The target is a ribonuclease from Nocardioides.

Target sequence: MDHDGDTITLFGDDPSPSAVGSVATDETSDGVETGDIDPESGLPWVLQDELPVEAQATLALIDQGGPFPYPGKDGSTFGNFEGLLPDHPRGYYAEYTVITPGSSDRGARRIIAGDGGEYYWTEDHYESFARIARAAGTQQ

Starting antibody Fv, numbered sequentially along each chain: VH: QVQLVQSGAEVKKPGASVKVSCKAFGYIIAKRNMHWVRQAPGQGLEWVGWIRRSKAKTNYAQKFQGRVTMTRDTSISTAYMELSRLRSDDTAVYYCARALLGKPALDIWGQGTMVTVSS VL: DIQMTQSPSSVSASVGDRVTIACRASESIEDDLNWYQQRPGKAPQLLIYAADDLQSGVPSRFSGSGSGTDFTLTINSLQPEDFATYYCQQVYSPLSTFGGGTKLEIK

The predicted pose of the binder on its target:
């Protein structure tokens, strides 16, 4: 995981109020595109609408509080012991399974949710992460 | 083919220091957390501490605070544990072990290094 | 520190027996518990992580269960190679701790 990005600040102006129902990338792309580096985390951005449909479904389940496909595992604390996400006290991060089509087990896909409303994506079982740029006002 | 190969046995006097090396083969040492665990003769496993993948941050068990230092040299794929002010009850086999990604279980262990502290 | 208590400290059993080993945490650790096997003179080997996930290459006669504070390792139909010492480990805290071990001996 070798992302050496400068800090990317919010681009702007809060006046981008029209992002509801618009391109999922407009609010979250206040100047960001997939692959740009989030300066807060040092991780690459990924736009929500560019994620696999299963990951988008998991985000919706997180928003509504479940039900989750692996209720004994989903929502459990992610310790961030490797430090690939920003440092926060224990309990700040929760992890959720993203279904891998055709797999009989949990697979390698996860979303990590932070208490501050940030989300991270891994498709390689925690080897690397991207920060999810969520669409503003997107509804389930 | 992932392997951890540790330095040879050491005999030390009380008050000395020891530095155990752990060379990694088959993976990039900077991409995984490394733990150190010891085992006194006839006793159970005791966690000593770890060095974190990100920024080489360390955490040590309380009883070792101030006496242990864990480092790594990525240019030679080697991790180190140095224990100072040795006492006879530091006599143990010292293991390095690699952690899994995401769920820090120890999937690859070194062969162990016997450190004997006696006068 | 989170204390891990294993029981029993030792057990005698025969090939073919079913053995259950318990591990108790002093506070909830969710499912952040690992099990290791150590054969005499060897380094430990990972059996189970996240309470019930079997490590690759570990025979299916091994299983783990539990969450919170109480955890169990079960070995169905013991084989000669299973006579070893077993340790649990919590990894919930950045300051990890092991249980005291359970020695499984041939009867």
């Amino acid at each position: 995981m070798d992302h050496d990005g400068d800090t990317i600040t919010l681009f702007g102006d809060d006046p981008s109020p029209s992002a509801v129902g618009s391109v999922a990338t407009d609010e979250t792309s206040d100047g960001v595109e997939t692959g740009d580096i989030d300066p807060e985390s040092g991780l690459p951005w990924v736009l929500q609408d560019e994620l696999p449909v299963e990951a988008q479904a998991t985000l919706a389940l997180i928003d509504q509080g479940g039900p989750f496909p692996y209720p004994g595992k989903d929502g459990s604390t992610f310790g961030n012991f490797e430090g690939l996400l920003p440092d926060h006290p224990r309990g700040y991060y929760a992890e959720y399974t993203v279904i891998t089509p055709g797999s009989s087990d949990r697979g390698a896909r996860r979303i990590i949710a932070g208490d501050g409303g940030e989300y991270y994506w891994t498709e390689d079982h925690y080897e690397s992460f991207a920060r999810i740029a969520r669409a503003a006002g997107t509804q389930q | 083919q992932v392997q951890l190969v540790q330095s040879g046995a050491e005999v030390k006097k009380p008050g000395a220091s020891v530095k155990v090396s752990c060379k990694a083969f088959g993976y990039i040492i900077a991409k995984r957390n490394m733990h150190w665990v010891r085992q006194a003769p006839g006793q159970g496993l005791e966690w000593v501490g770890w060095i974190r993948r990100s920024k080489a941050k360390t955490n040590y068990a309380q009883k070792f605070q101030g006496r242990v230092t864990m480092t790594r040299d990525t240019s030679i794929s080697t991790a180190y544990m140095e224990l100072s002010r040795l006492r006879s009850d530091d006599t143990a086999v010292y293991y390095c072990a690699r952690a899994l990604l995401g769920k820090p279980a120890l999937d690859i262990w070194g062969q162990g290094t016997m450190v004997t502290v006696s006068s | 520190d989170i204390q891990m208590t294993q029981s029993p400290s030792s057990v005698s059993a025969s090939v073919g027996d079913r053995v259950t080993i318990a591990c108790r945490a002093s506070e909830s650790i969710e499912d952040d518990l690992n099990w290791y096997q150590q054969r005499p003179g060897k380094a430990p080997q990972l059996l189970i992580y996240a309470a019930d996930d079997l490590q690759s290459g570990v025979p299916s006669r091994f299983s783990g269960s539990g969450s919170g504070t109480d955890f169990t390792l079960t070995i169905n139909s013991l084989q000669p190679e299973d006579f070893a010492t077993y340790y649990c480990q919590q990894v919930y805290s950045p300051l990890s701790t092991f249980g005291g071990g359970t020695k499984l001996e041939i009867k």

All structures and binding effects here are computed estimates, and none has been tested by experiment.

## Trial 1: VH 52

What happens when VH R52→Y trades a positive charge for an aromatic ring?

Prediction: The variant is predicted to bind more weakly than the start. Arginine lies against target F81, E82 and G83 and forms a salt bridge with D87. Tyrosine adds hydrogen bonds to the target backbone, but these apparently cannot replace the charge pair.

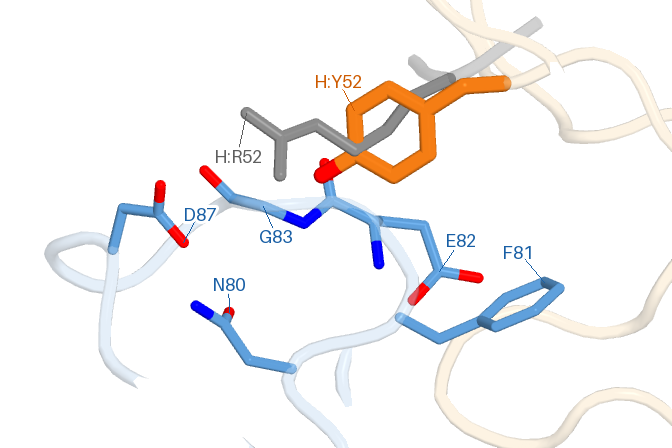
VH R52→Y, with the old side chain gray, the new one orange, and target residues including F81, E82 and D87 blue. Only one of the repeated predictions is pictured each time, with dashes for its possible hydrogen bonds; the text counts only contacts that most of the models share.

## Trial 2: VH 54

Does removing a hydroxyl with VH S54→A matter?

Prediction: Predicted binding is essentially unchanged. Alanine loses the hydrogen bond to target G83 but still touches it and keeps the backbone-to-backbone bond with E82, so the hydroxyl seems dispensable.

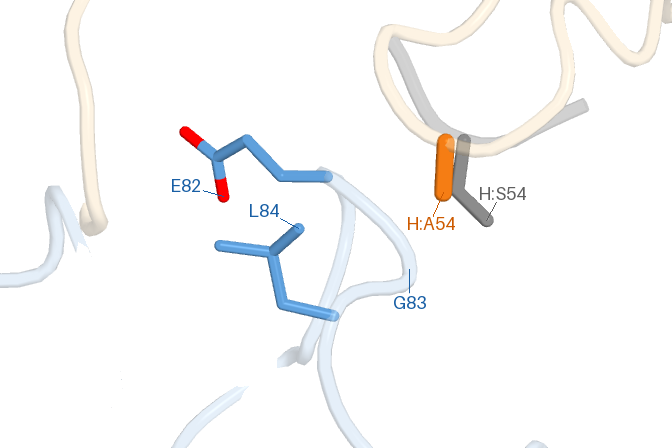
VH S54→A beside target E82, G83 and L84.

## Trial 3: VH 32, 54 and 101

How does VH R32→L/S54→A/L101→D fare?

Prediction: It is expected to reduce affinity greatly. VH L101 rested against target Y126 and E127, whereas aspartate brings negative charge near E82 and E127. VH L32 loses a faint contact, and VH A54 its backbone bond. Repulsion is plausible, though the aspartate is not tested alone.

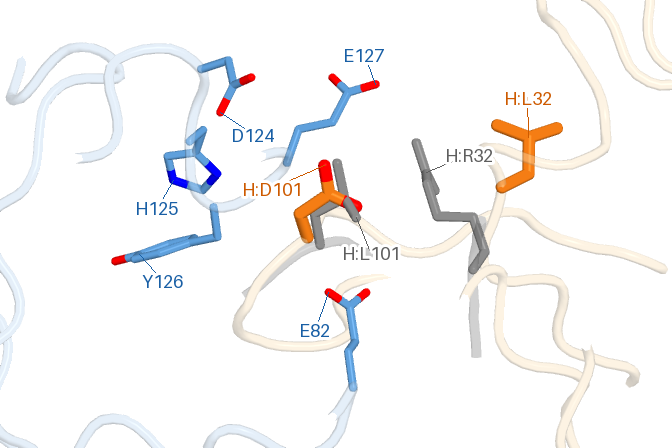
VH R32→L/L101→D with target E82, Y126 and E127.

## Trial 4: VH 33

What about a long, positive side chain, VH N33→R?

Prediction: The predicted effect is strongly negative. Asparagine hydrogen-bonds to the backbone of target F81 and touches E82. The arginine variant cannot be placed reliably on the target, so no contacts explain the result.

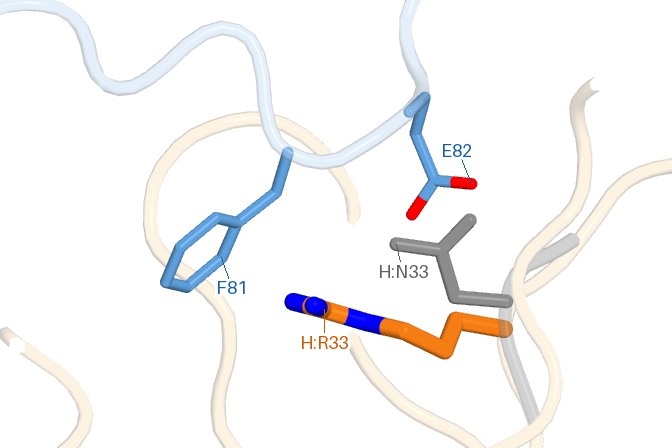
VH N33→R with target F81 and E82.

## Trial 5: VH 104

What follows from VH P104→D in CDR-H3?

Prediction: Predicted binding is improved, and this becomes the running best. Both residues contact target F81. The binder shifts, bringing VH L101 against target E82, while VL E30 and VL Y92 each lose a hydrogen bond. Removing proline may relax the loop, but the contacts give no clear explanation.

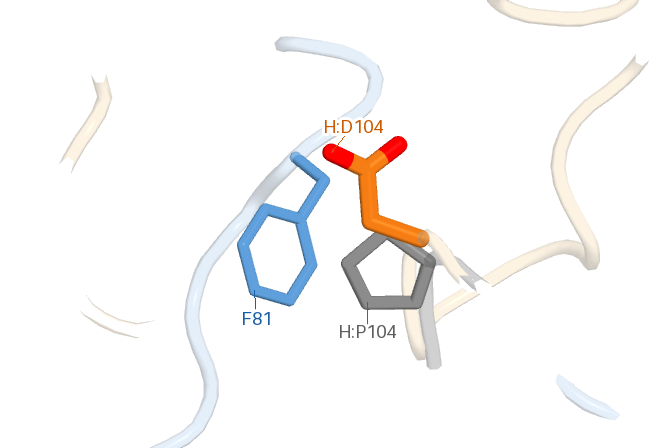
VH P104→D beside target F81.

## Trial 6: VH 33

Can a flexible, nonpolar residue serve, as in VH N33→M?

Prediction: This variant is predicted to bind more weakly than the running best. Methionine touches target F81 and E82 in a shifted pose, but loses the hydrogen bond to the F81 backbone. That bond probably matters more than added bulk.

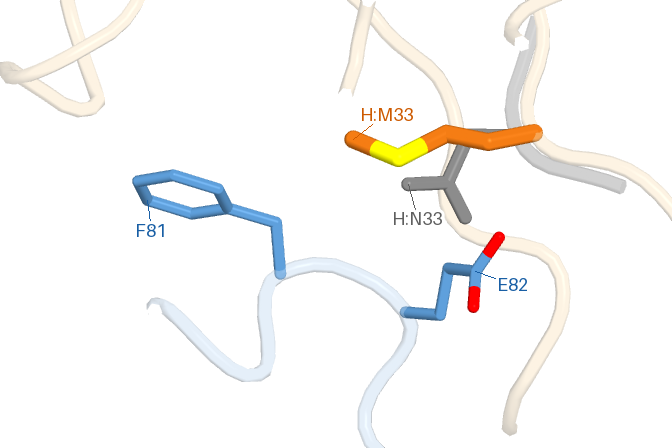
VH N33→M next to target F81 and E82.

## Trial 7: VH 53

What if VH R53→G removes a whole side chain?

Prediction: Predicted binding stays about the same, and arginine is retained. Its contacts with target E82, L84 and E127 vanish, as do those of VH S54. The pose shifts and VH R52 gains a hydrogen bond to the target F81 backbone, which may partly compensate.

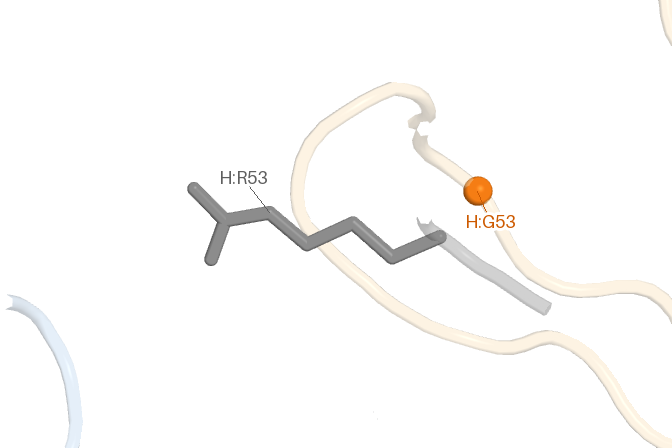
VH R53→G, with the old binder laid onto the new pose.

## Trial 8: VH 104

How does swapping acid for amide, VH D104→N, play out?

Prediction: The mutation is expected to enhance affinity and is carried forward. Contact with target F81 persists, so the contacts do not explain the gain. A neutral amide may be easier than a charge to bury beside that ring.

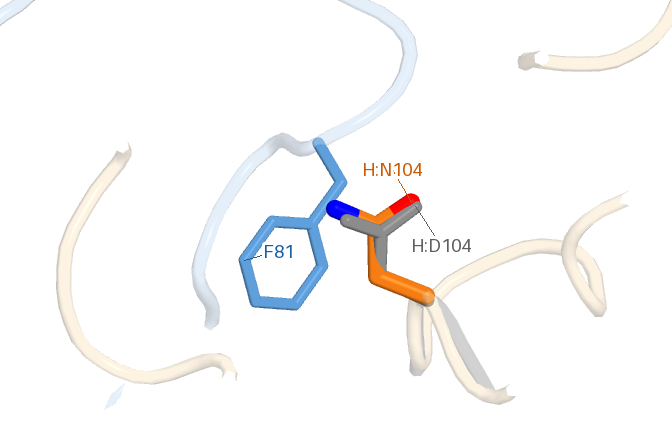
VH D104→N against target F81.

## Trial 9: VH 33, VL 31 and 92

What comes of combining VH N33→F with VL D31→Y/Y92→S?

Prediction: Predicted binding is sharply reduced. VH F33 lacks the hydrogen bond to target F81, VL Y31 touches target G72 and K73 without the former salt bridge, and VL S92 only grazes target R90. VH R52 also loses its bridge to target D87. The blame cannot be assigned to one mutation.

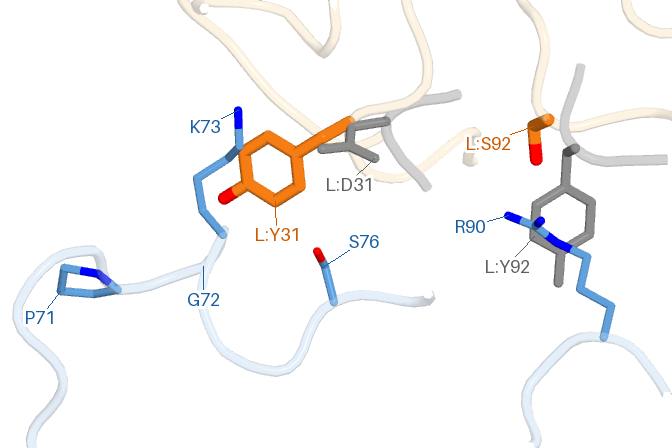
VL D31→Y/Y92→S with target G72, K73 and R90.

## Trial 10: VL 32

What does VL D32→F, acid to aromatic, do?

Prediction: The design is predicted to bind more tightly and becomes the running best. Aspartate paired with target R90, while phenylalanine spreads across T77, G79, F81 and R90. As the pose shifts, VL V91 reaches target F81 and VL Y92 regains its backbone bond to target R90. Broader packing seems to outweigh the salt bridges lost here and at VL E30.

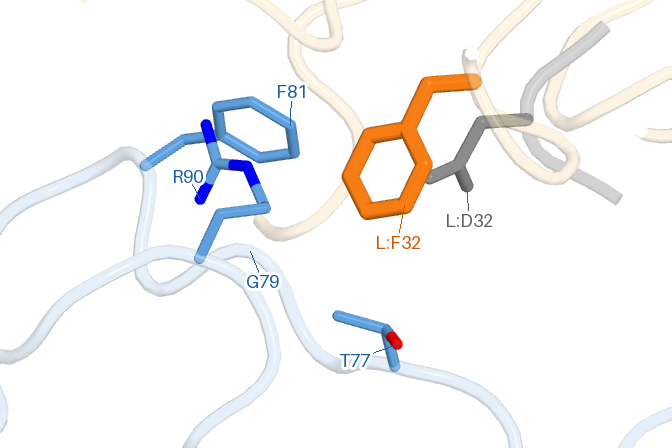
VL D32→F among target T77, G79, F81 and R90.

## Trial 11: VH 54

Does VH S54→A behave differently in this background?

Prediction: Again the predicted effect is neutral, and serine stays. The hydrogen bond to target G83 goes, while the backbone pairing with E82, which needs no hydroxyl, survives.

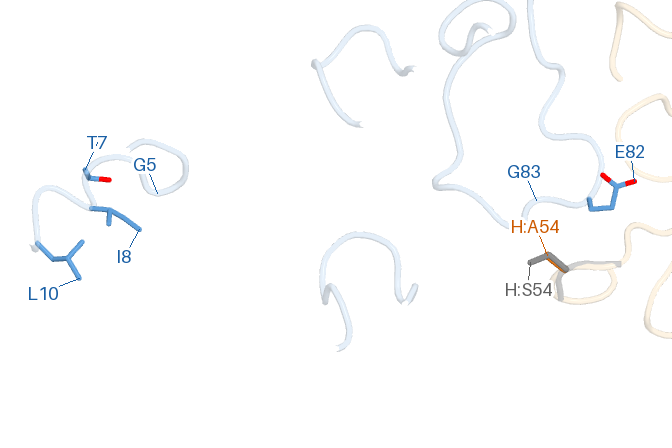
VH S54→A with target residues including I8, E82 and G83.

## Trial 12: VH 34 and 54, VL 94

Where does VH M34→T/S54→T with VL P94→D lead?

Prediction: The predicted effect is positive, and all three mutations are carried forward. VH T54 keeps serine's contacts, adds a hydrogen bond to the target E82 backbone and reaches L84. VL D94 forms a salt bridge with target R90, where proline had no stable contact. VH 34 stays out of contact, and in the shifted pose VL F32 leaves target R90. Either new interaction could help, but no mutation is isolated.

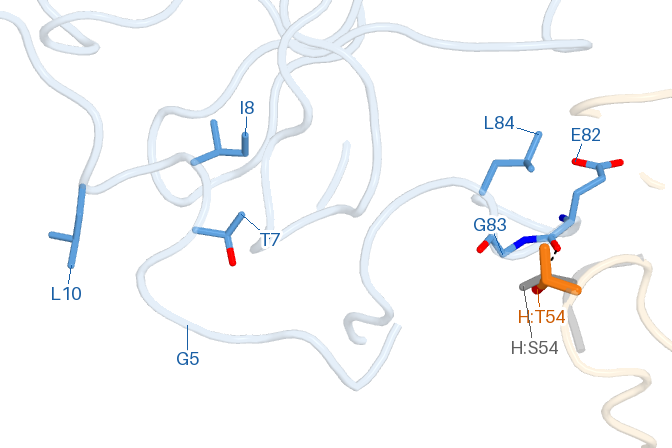
VH S54→T with target residues including E82, G83 and L84.

## Trial 13: VH 33, 55 and 102

What should we expect from VH N33→I/K55→T/G102→D?

Prediction: It is predicted to bind far more weakly. VH I33 forfeits the hydrogen bond to target F81, and VH T55 merely brushes target D4. VH D102 meets target F78 and Y126 but sits near the like-charged E95. VH R52 also loses its packing, so several causes may add up.

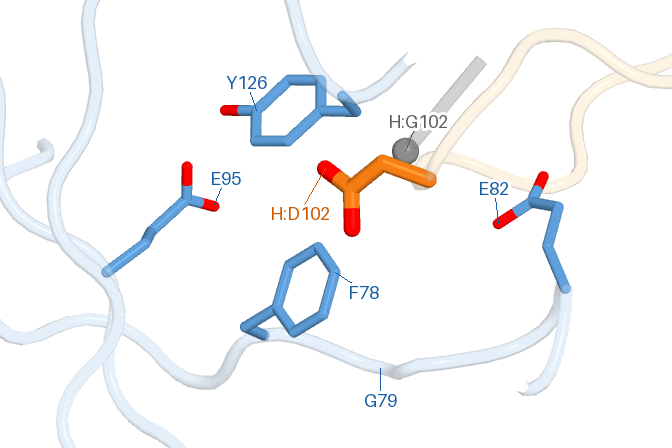
VH G102→D near target F78, E82, E95 and Y126.

## Trial 14: VH 102, VL 32 and 92

And VH G102→T together with VL F32→I/Y92→H?

Prediction: A large loss of affinity is expected. VH T102 touches target F78 and Y126, while neighboring VH K103 loses target E95 and Y126. VL I32 contacts target R90 instead of T77, G79 and F81, and VL H92 drops its backbone bond to R90. Any of these could contribute.

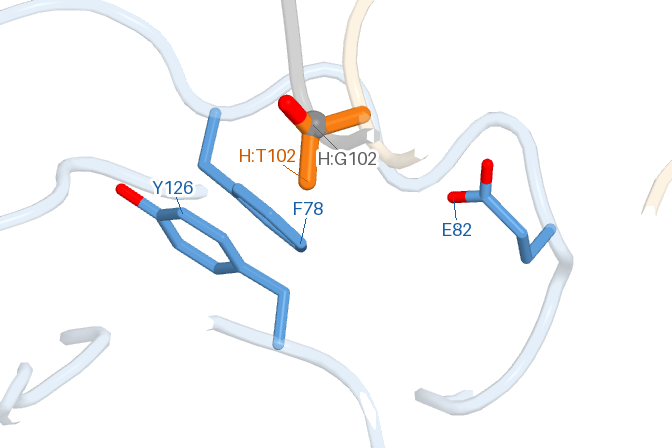
VH G102→T beside target F78, E82 and Y126.

## Trial 15: VH 54 and 104, VL 92

How does VH T54→H/N104→I with VL Y92→W compare?

Prediction: Predicted binding is reduced. VH H54 keeps the backbone pairing with target E82 but loses threonine's other hydrogen bonds and its L84 contact. VH I104 still touches target F81, and VL W92 adds target T77. The visible losses are at VH 54, although VH 104 has mattered before without changing contacts.

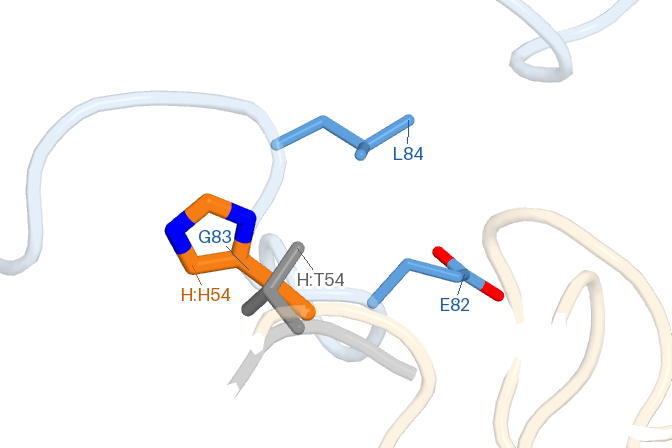
VH T54→H next to target E82, G83 and L84.

## Trial 16: VH 102

What does VH G102→R do on its own?

Prediction: The predicted effect is negative. Arginine keeps glycine's backbone bond to target E82, contacts F78 and Y126, and forms a salt bridge with E95. However, VH K103 loses target E95 and Y126, and VL D52 loses target K73. Although VH K57 gains a bridge to target D87, the arginine seems largely to take over its neighbor's partners.

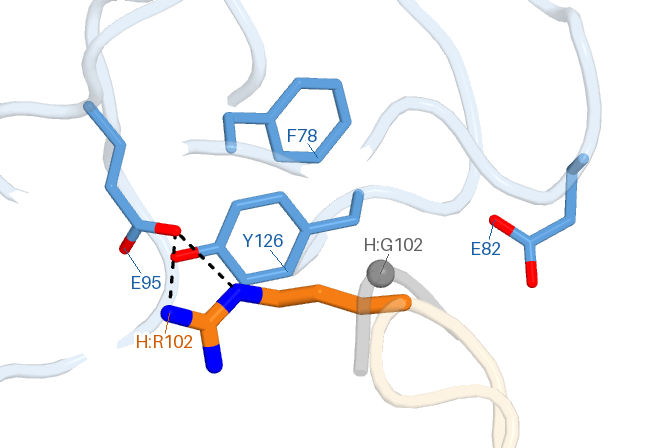
VH G102→R among target F78, E82, E95 and Y126.

## Trial 17: VL 31

Does removing a charge with VL D31→S make a difference?

Prediction: Predicted binding is about unchanged, and the running best stands. This aspartate once paired with target K73 but now only skims S76, so serine, with no stable contact, probably gives up little.

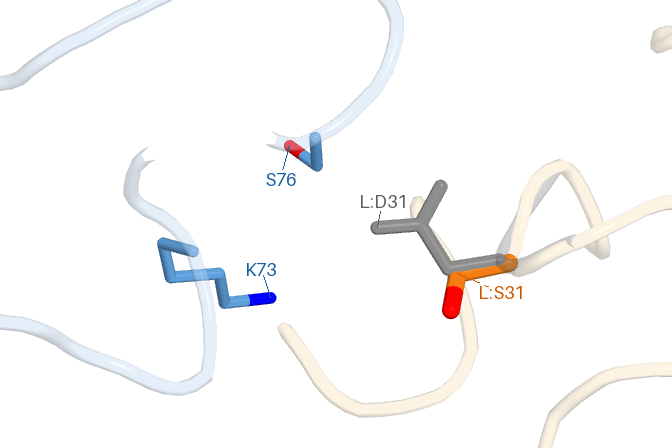
VL D31→S near target K73 and S76.

## What the target favors

The overall best, from trial 12, carries VH M34→T/S54→T/P104→N and VL D32→F/P94→D. It has a confidently modeled interface and is predicted to bind far more tightly than the start.

Final design: VH: QVQLVQSGAEVKKPGASVKVSCKAFGYIIAKRNTHWVRQAPGQGLEWVGWIRRTKAKTNYAQKFQGRVTMTRDTSISTAYMELSRLRSDDTAVYYCARALLGKNALDIWGQGTMVTVSS VL: DIQMTQSPSSVSASVGDRVTIACRASESIEDFLNWYQQRPGKAPQLLIYAADDLQSGVPSRFSGSGSGTDFTLTINSLQPEDFATYYCQQVYSDLSTFGGGTKLEIK

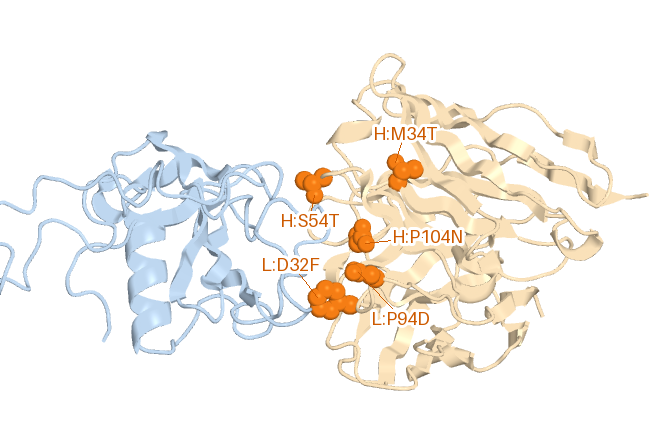
The final complex, with the target pale blue, the binder pale orange and side chains that differ from the start as orange spheres.

The predictions favor a binder that grips the target's F81 to L84 loop through backbone hydrogen bonds and packing around F81. They prefer asparagine at VH 33 and VH 104, an aromatic ring at VL 32, and arginine at VH 52 to reach target D87. Threonine at VH 54 and aspartate at VL 94, facing target R90, are supported only as part of a combination. Around this core, VH K103 pairs with target E95, and VL D52 and D53 with target K73, while VH 53 and VL 31 tolerate the smaller residues tried.

The predictions argue against replacing VH N33, enlarging VH G102 or, less certainly, putting acids at VH 101 and 102 near the target's glutamates. Added contacts are worth weighing against the ones they displace.